Designing a minibinder against a clostridial aminopeptidase

The target is an aminopeptidase from Clostridia.

Target sequence: MSDVRLDKLADILVNYSAQVKAGDFVYIECSEAALPWMKAVAREAVKAGGHVEYHLTSADVEETLIKYASEEQLKEERFMKKNVLERADVWISAWGGRNTRTLSNIPGDKLKANVQGASSWRKVPIIEKIRARDSHLRAISCRFF

Starting binder sequence: DDDLDFPMRATVYKNGKKTTLELYSDDGDGVVKVRVVDDDDDVEEEEYDGDDDEAAADKVFDLAEDWFEEQRKKADKKDPIYIDLEFSFQ

This is the structural model for those sequences.
């Protein structure tokens, strides 16, 4: 993909969608495959005066953790993500258009426990908080095909 | 479906409702379709003609920028907005 489309997308996400202003805390996360996207978005967020924090996710590591952890470990609330999203003014995330990660061999009870541990900070609960006017977070999610 | 070189979907949550803007570039030279889907799944569609594929791509980004700016003007300052974007990379 050309850099021009990434630059235009980053401009839209930062300056039109989120409207990042000087002093905003901006949390950016993506899988490693979307690193070129993250660089463009981070550049625009910093240029807008945002305080940027970022995180790269790994589907392989995540699958390993879910596979070998107990249900009790998976139910534990995600400490780092909870803290960063409570502070952030803006959350911009991306994931690949094709999900190459497989969870097909993981028992359903462990998948359910993992969802519980992330429940307060998954996209669906965040949308529900916004609809209920219980969050001031500006959240943007991008999907790549 | 696979013909959308510049598909863009933006979902805005405002005042307890969602609205989705969808922009498509179909197979015609420079034609962009705009769909607005409201919280009740009612759809309004419009077409915009460009001169060529480059003009259509520029129009898609212009429409997206205008749409987001208009949604921000309508937002109550107390109502947070969640925006969910889909963008196709080729």
């Amino acid at each position: 993909m050309s850099d021009v489309r990434l630059d235009k997308l980053a401009d839209i996400l930062v300056n039109y969608s989120a409207q990042v202003k000087a002093g905003d805390f901006v949390y950016i996360e993506c899988s490693e495959a979307a690193l070129p996207w993250m660089k463009a978005v981070a550049r625009e967020a910093v240029k807008a005066g945002g305080h940027v924090e970022y995180h790269l996710t790994s589907a392989d590591v995540e699958e390993t953790l879910i596979k070998y952890a107990s249900e009790e470990q998976l139910k534990e609330e995600r400490f780092m993500k909870k803290n960063v999203l409570e502070r952030a003014d803006v959350w911009i995330s991306a994931w690949g258009g094709r999900n190459t990660r497989t969870l097909s061999n993981i028992p359903g009870d462990k998948l359910k426990a993992n969802v519980q541990g992330a429940s307060s900070w998954r996209k669906v609960p965040i949308i529900e908080k916004i609809r209920a006017r219980d969050s001031h977070l500006r959240a943007i999610s991008c999907r790549f095909f | 479906d696979d013909d959308l070189d510049f598909p863009m979907r933006a979902t805005v949550y405002k005042n307890g409702k969602k609205t989705t803007l969808e922009l498509y570039s179909d197979d015609g030279d420079g034609v962009v379709k705009v769909r607005v889907v409201d919280d009740d799944d009612d759809v309004e569609e419009e077409e915009y003609d460009g001169d060529d594929d480059e003009a259509a791509a520029d129009k898609v980004f212009d429409l997206a920028e205008d749409w987001f700016e208009e949604q921000r003007k309508k937002a109550d300052k107390k109502d947070p907005i969640y925006i969910d974007l889909e963008f196709s990379f080729q």

Every structure and binding outcome here comes from computation, and none has been measured.

1. What does Ser88→Arg do in the loop at the binder's tail? Result: Computed binding goes up sharply. The starting design has no reliable placement on the target, whereas the mutant settles into one, with Arg88 against target Phe145. Arginine's long side chain may offer the aromatic ring a surface that serine cannot, though that contact alone hardly explains so large a gain. This design becomes the current lead.

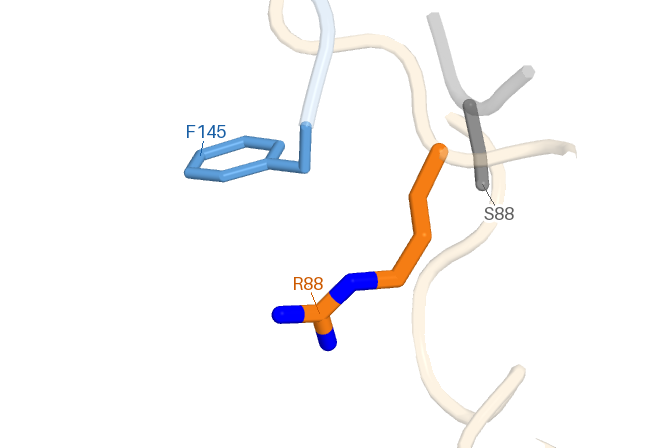
Ser88→Arg, with the old side chain in gray, the new one in orange and target Phe145 in blue. Only one of the repeated predictions is pictured each time, with dashes for its possible hydrogen bonds; some don't hold up in repeat predictions, and the text doesn't count them.

2. How does the binder fare with Lys14→His/Lys77→Glu/Ile81→Glu? Result: It scores far below the current lead, which is retained. The binder no longer has a dependable pose. Both lysines only graze the target in the lead, but Ile81, in the binder's fifth strand, makes backbone hydrogen bonds with target Leu137 and Ala139 and rests against Arg138. Replacing a good strand former with a charged residue there is a plausible cause, although the three mutations are not separated.

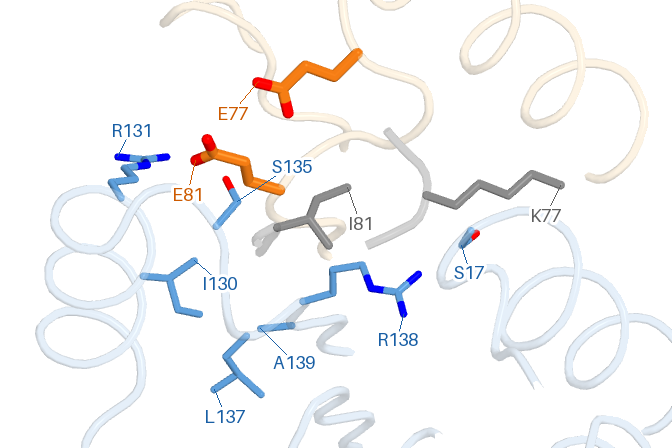
Ile81→Glu and Lys77→Glu, shown with target residues including Ile130, Leu137, Arg138 and Ala139.

3. What about Pro80→Asp/Ile81→Glu/Leu85→Asn, all in the fifth strand? Result: The set is predicted to be very harmful and is dropped. In the current lead, Pro80 touches target Ile130 and Ser135, while Leu85 pairs its backbone with target Ser141 and Arg143 and leans on Cys142. The mutant has no convincing placement at all. Three nonpolar side chains turn polar together, which probably suits this strand pairing poorly. Ile81→Glu is again a suspect, but again not the only one.

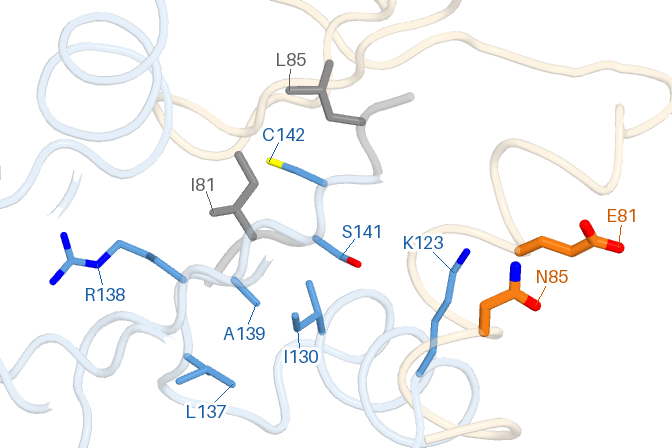
Ile81→Glu and Leu85→Asn laid onto the earlier design's pose, near target Arg138, Ala139, Ser141 and Cys142.

4. What happens when the binder's helix takes Glu65→Lys/Phe68→Leu/Arg72→His? Result: The modelled interface improves. Glu65 sits near another negative charge, target Asp11, and lysine turns that repulsion into a salt bridge while still lying against target Ile12 and Tyr16. Leu68 keeps the phenylalanine's contact with target Tyr16 but gives up Ile12 and Ser17. His72 stays beside target Gln19 and adds hydrogen bonds to the backbone of Tyr16 and Ser17. Both the charge reversal and the new hydrogen bonds could contribute, and all three mutations are carried forward.

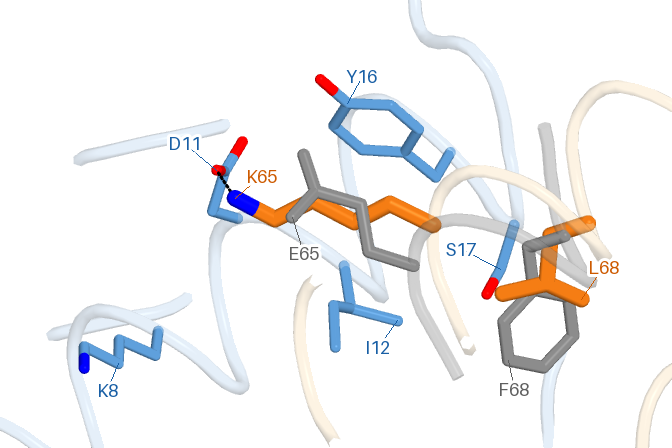
Glu65→Lys and Phe68→Leu beside target Lys8, Asp11, Ile12, Tyr16 and Ser17.

5. How does Lys14→Ser/Pro80→Ile/Leu85→Ile, in the first and fifth strands, compare? Result: The design is predicted to bind more tightly and becomes the current lead. Local contacts explain little. Position 14 has no lasting partner either way, Ile80 loses the proline's contact with target Ile130, and Ile85, like leucine, meets target Leu13 and pairs with Ser141 and Arg143. Isoleucine favors an extended backbone, so it may steady the strand. Elsewhere, binder Met8, Ile81 and Phe89 pick up target Ile12, Arg131 and Leu6, respectively.

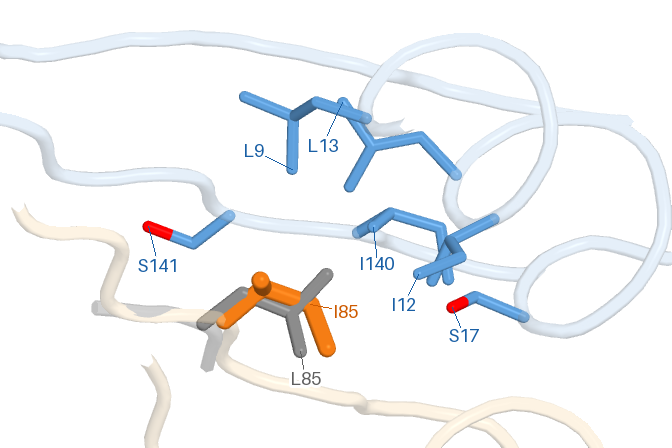
Leu85→Ile among target Leu9, Ile12, Leu13, Ser17, Ile140 and Ser141.

6. What is the effect of Asn15→Asp, in the loop after the first strand? Result: The mutation is predicted to be harmless, but brings no gain and is not kept. Neither side chain holds a steady contact with the target, which probably explains why the added charge matters so little. A hydrogen bond from binder Asp84 to target Ser141 disappears at no apparent cost.

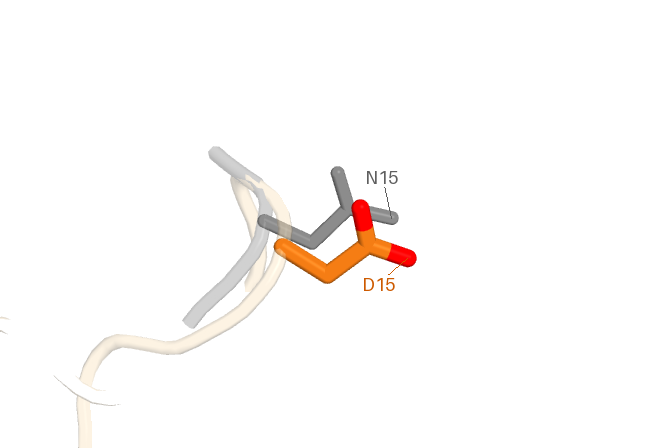
Asn15→Asp, with no target residue near enough to be drawn.

7. What follows from Ala64→Ser/Lys65→Arg/Arg88→Glu, in the helix and tail? Result: Computed binding goes down steeply, and the current lead stands. Arg65 keeps the positive charge and the contact with target Tyr16, yet loses the salt bridge to Asp11 and the packing against Ile12. Binder position 64 only brushes target Ile12 either way, and Glu88 engages target Phe145 more fully than arginine does. The losses at position 65 are a likely cause, though not an isolated one. Equal charge does not guarantee equal geometry.

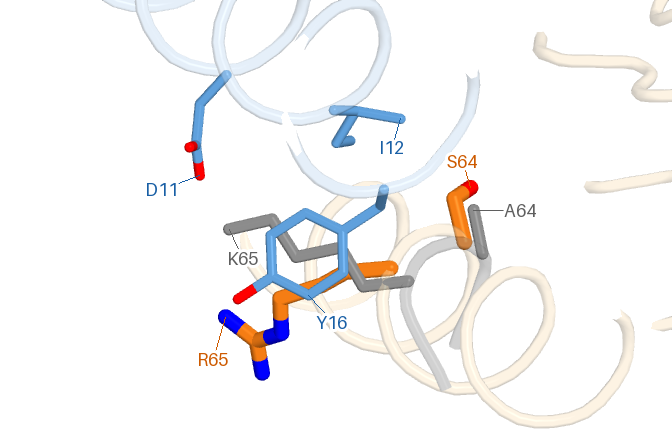
Lys65→Arg and Ala64→Ser facing target Asp11, Ile12 and Tyr16.

8. How does Glu69→Asp/Lys78→Arg/Ile85→Arg play out? Result: The modelled interface deteriorates badly, so the mutations are discarded. The pose shifts, and loop residue 78 exchanges a salt bridge with target Asp134 for a place beside the like-charged Arg133. Arg85 keeps its backbone pairing and forms a hydrogen bond to target Ser17, but brings a charge among Leu9, Leu13 and Cys142, where shedding water is probably costly. Asp69 still touches target Tyr16, leaving the two arginines as the likelier culprits.

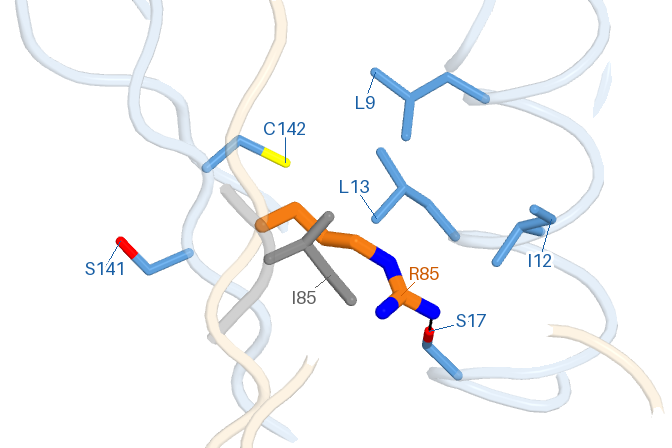
Ile85→Arg with target Leu9, Ile12, Leu13, Ser17, Ser141 and Cys142.

9. What do Ile81→Pro/Asp84→Glu/Phe87→Ile do to the fifth strand and tail? Result: The design scores about level with the current lead, which stays. Pro81 keeps a backbone hydrogen bond with target Ala139 and trades Arg131 for Ile130 and Arg133. Glu84 loses the aspartate's hydrogen bond to target Ser141 and its salt bridge to Arg143. Ile87 preserves both the backbone pairing and the contact with target Leu9, and adds Phe144. The gains and losses may simply cancel.

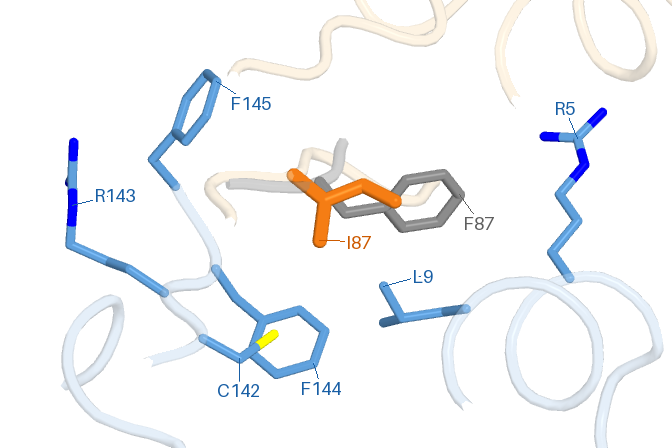
Phe87→Ile near target Arg5, Leu9 and the stretch from Cys142 to Phe145.

10. And Ile83→Pro on its own, in the middle of the fifth strand? Result: The mutant is predicted to bind far more weakly and is set aside. Ile83 lies against target Ser17 and Ile140 and makes backbone hydrogen bonds with Ala139 and Ser141. Proline retains only the Ser17 contact, and farther along, binder Phe87 loses its backbone pairing with target Phe145. Proline has no amide hydrogen to donate, which probably matters more here, at the center of the pairing, than at position 81 on its edge.

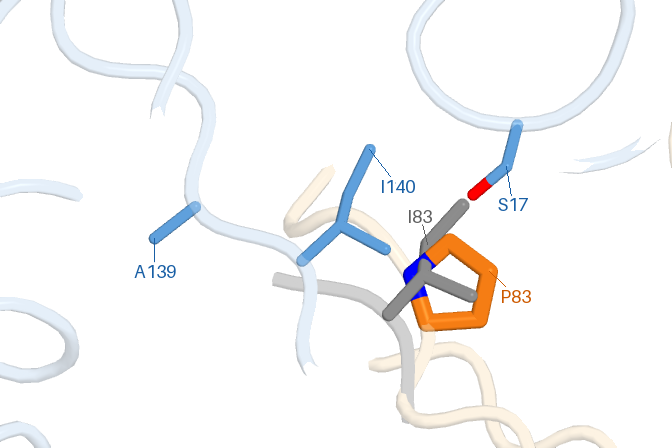
Ile83→Pro opposite target Ser17, Ala139 and Ile140.

11. Where does Val60→Ala/Glu69→Lys/Glu86→Ile take the design? Result: It scores well below the current lead and is not adopted. In the helix, position 60 has no steady target partner, and position 69 touches target Tyr16 with either charge. In the strand, Ile86 rests on target Arg143 and Phe145 but cannot replace the glutamate's salt bridge to Arg143. Binder Phe87 and Phe89 also lose their backbone bonds to target Phe145. A loosened strand end may explain the drop, though no one mutation can be blamed.

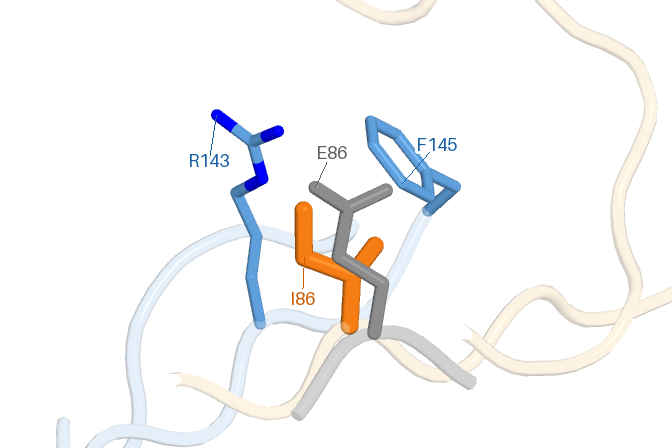
Glu86→Ile next to target Arg143 and Phe145.

12. What comes of His72→Tyr/Ile81→Leu/Ile85→Ser? Result: Computed binding goes down by a wide margin, leaving the current lead in place. Tyr72 keeps the hydrogen bond to the backbone of target Ser17 but loses the one to Tyr16. Leu81 no longer pairs with target Ala139, and Ser85 loses both the packing against target Leu13 and the backbone bond to Arg143. Serine is probably too small and polar for that patch, but each of the three positions gives something up.

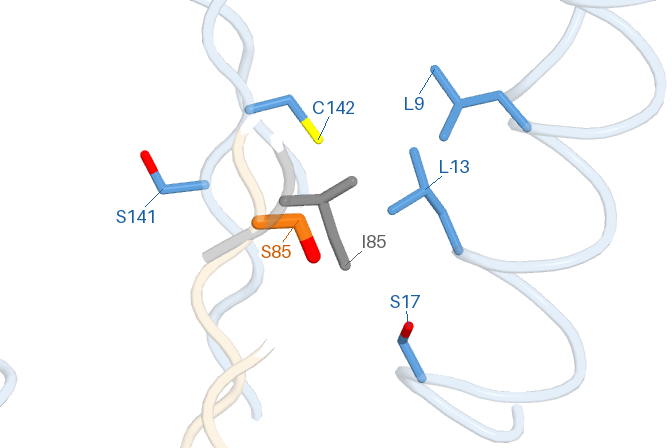
Ile85→Ser with target Leu9, Leu13, Ser17, Ser141 and Cys142.

13. What does the single helix mutation Phe61→Glu do? Result: It is predicted to be strongly harmful, so Phe61 stays. The ring lies against target Lys8 and Ile12. Glutamate gains a salt bridge with Lys8, but abandons Ile12 and comes close to the target's negatively charged Asp11. The new ion pair apparently cannot make up for the lost nonpolar contact and the added repulsion.

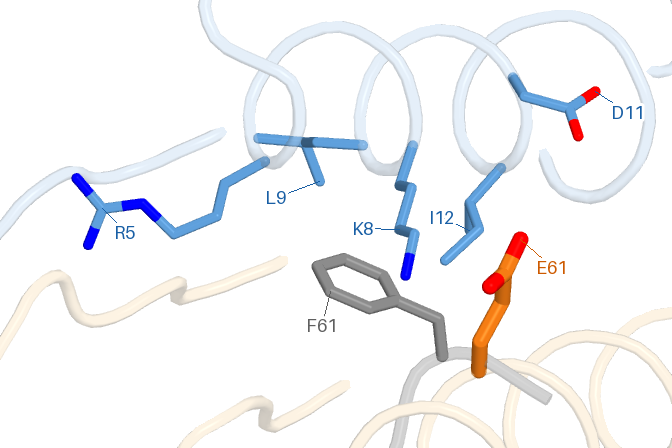
Phe61→Glu facing target Arg5, Lys8, Leu9, Asp11 and Ile12.

14. How does the binder respond to Glu69→Asp/Ile81→Leu/Phe87→Tyr? Result: Computed binding is essentially unchanged, and so is the current lead. Asp69 still meets target Tyr16. Leu81 loses the backbone bond to target Ala139 but touches Ile130 as well as Arg131, and Tyr87 keeps the phenylalanine's contacts while adding target Arg5. Since Glu69→Asp and Ile81→Leu are tolerated here, their companion mutations look more responsible for the drops in trials 8 and 12.

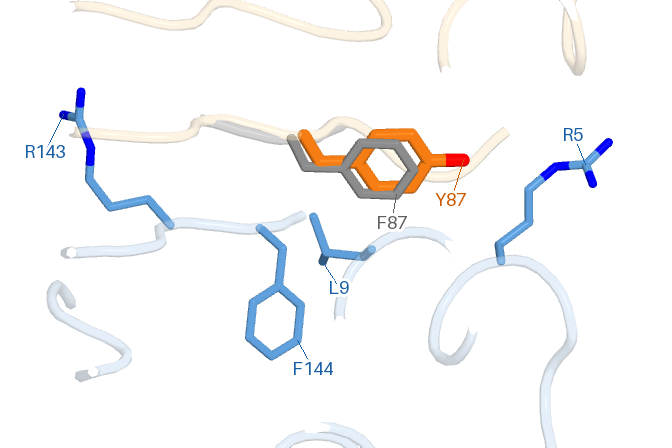
Phe87→Tyr beside target Arg5, Leu9, Arg143 and Phe144.

15. What happens with Val36→Ile/Lys78→Leu/Arg88→Ser? Result: The design scores above the current lead and replaces it. The mutated sites do not show why. Position 36, in the third strand, has no lasting target contact. Leu78 gives up the salt bridge to target Asp134 and the contact with His136, merely skimming Arg138, and Ser88 loses a glancing contact with target Phe145. However, the pose shifts, and the fifth strand slides two residues along its partner. Binder Ile81 now pairs with target Ala139 and Ser141, binder Ile83 with Ser141 and Arg143, and binder Ile85 with Arg143 and Phe145. Binder Tyr13 and Asn15 also reach target Arg131 and Arg133. The new alignment may account for the gain, but which mutation prompts it is unclear.

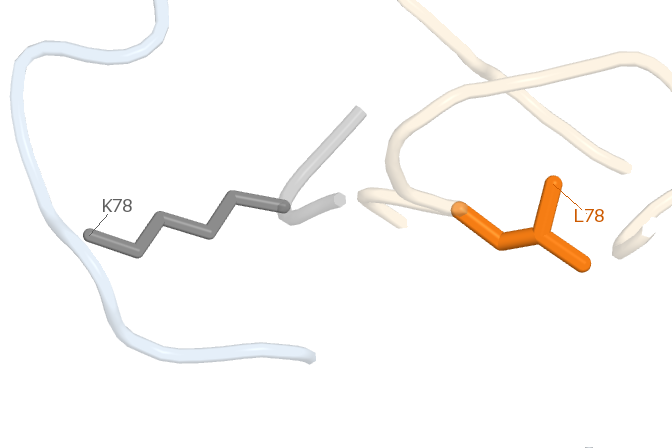
Lys78→Leu, with the old binder laid onto the new pose and no target residue close enough to be drawn.

16. What is the outcome of Glu69→Pro/Ile81→Leu/Phe89→Arg? Result: The modelled interface deteriorates severely, and the set is rejected. In the current lead, Phe89 in the tail nestles among target Leu6, Ala34, Pro36, Trp37 and Phe144. The mutant's pose shifts, and Arg89 touches only target Phe145, as might be expected if that nonpolar pocket excludes a charge. Leu81 loses the backbone pairing with target Ala139 and Ser141. Pro69 still contacts target Tyr16 but may strain the helix, so all three could contribute.

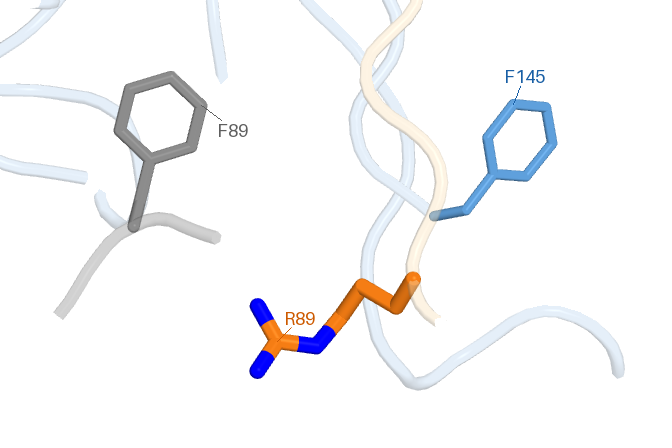
Phe89→Arg and target Phe145, with the old binder laid onto the new pose.

17. How do the strand mutations Met8→Ile/Tyr13→Thr/Ile83→Tyr fare? Result: The design is predicted to bind much more weakly, and the current lead holds. The shorter side chains at binder positions 8 and 13 lose target Ile12 and Arg131, respectively. Tyr83 keeps its backbone pairing and its contact with target Leu13, and adds Ser17, Ile140 and Cys142. Meanwhile, binder Asn15 and Lys77 let go of target Arg133. Either the lost reach of the first strand or crowding by the new ring could be responsible.

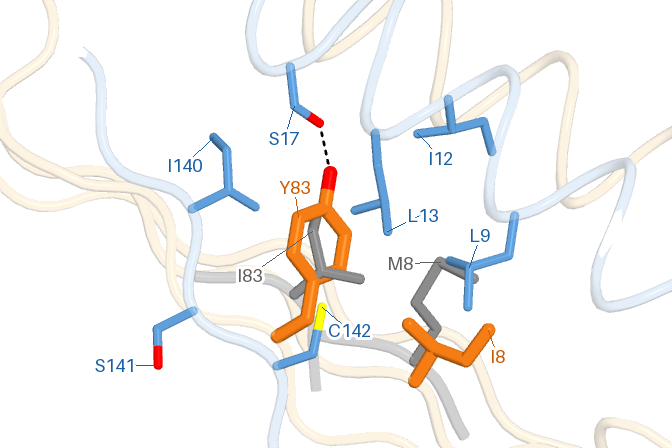
Ile83→Tyr and Met8→Ile with target residues including Ile12, Leu13, Ser17, Ile140 and Cys142.

The best design overall comes from trial 15 and is predicted to bind far more tightly than the start, with a confidently modelled interface. It carries Lys14→Ser/Val36→Ile/Glu65→Lys/Phe68→Leu/Arg72→His/Lys78→Leu/Pro80→Ile/Leu85→Ile, while position 88 is back to its original serine.

Final binder sequence: DDDLDFPMRATVYSNGKKTTLELYSDDGDGVVKVRIVDDDDDVEEEEYDGDDDEAAADKVFDLAKDWLEEQHKKADKLDIIYIDIEFSFQ

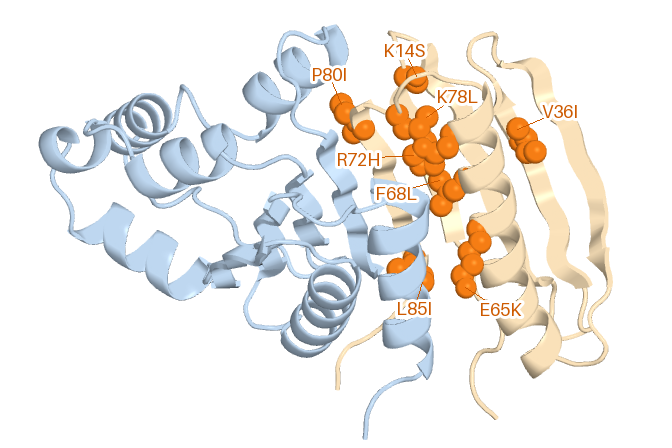
The whole final complex, with the target in pale blue, the binder in pale orange and the side chains that differ from the start as orange spheres.

For this target, the predictions favor a binder strand that pairs, backbone to backbone, with the target stretch from Ala139 to Phe145. Isoleucines at binder positions 80, 81, 83 and 85 suit that shape and cover nonpolar target residues, including Ile130, Ile140, Leu13 and Leu9. Beyond the strand, binder Phe87 and Phe89 supply large nonpolar side chains around target Leu6 and Phe144. At its other end, binder Asp76 and Asp79 complement target Arg133.

The predictions also favor a binder helix matched to the target's first helix. That means Phe61 against target Lys8, Leu9 and Ile12, Lys65 opposite target Asp11, Asp58 opposite target Lys8, Leu68 on target Tyr16, and a hydrogen-bonding His72 at the target backbone of Tyr16 and Ser17. Long side chains at binder positions 8 and 13 extend the contact surface.

The clearest things to avoid, each tested alone, are proline in the middle of the paired strand and glutamate in place of binder Phe61. Less directly, the combined mutations argue against charged or small polar residues at binder positions 81 and 85, and against arginine at 65 or 89. Because the strand can slide along the target, each new pose is worth checking before a lesson about one position is reused.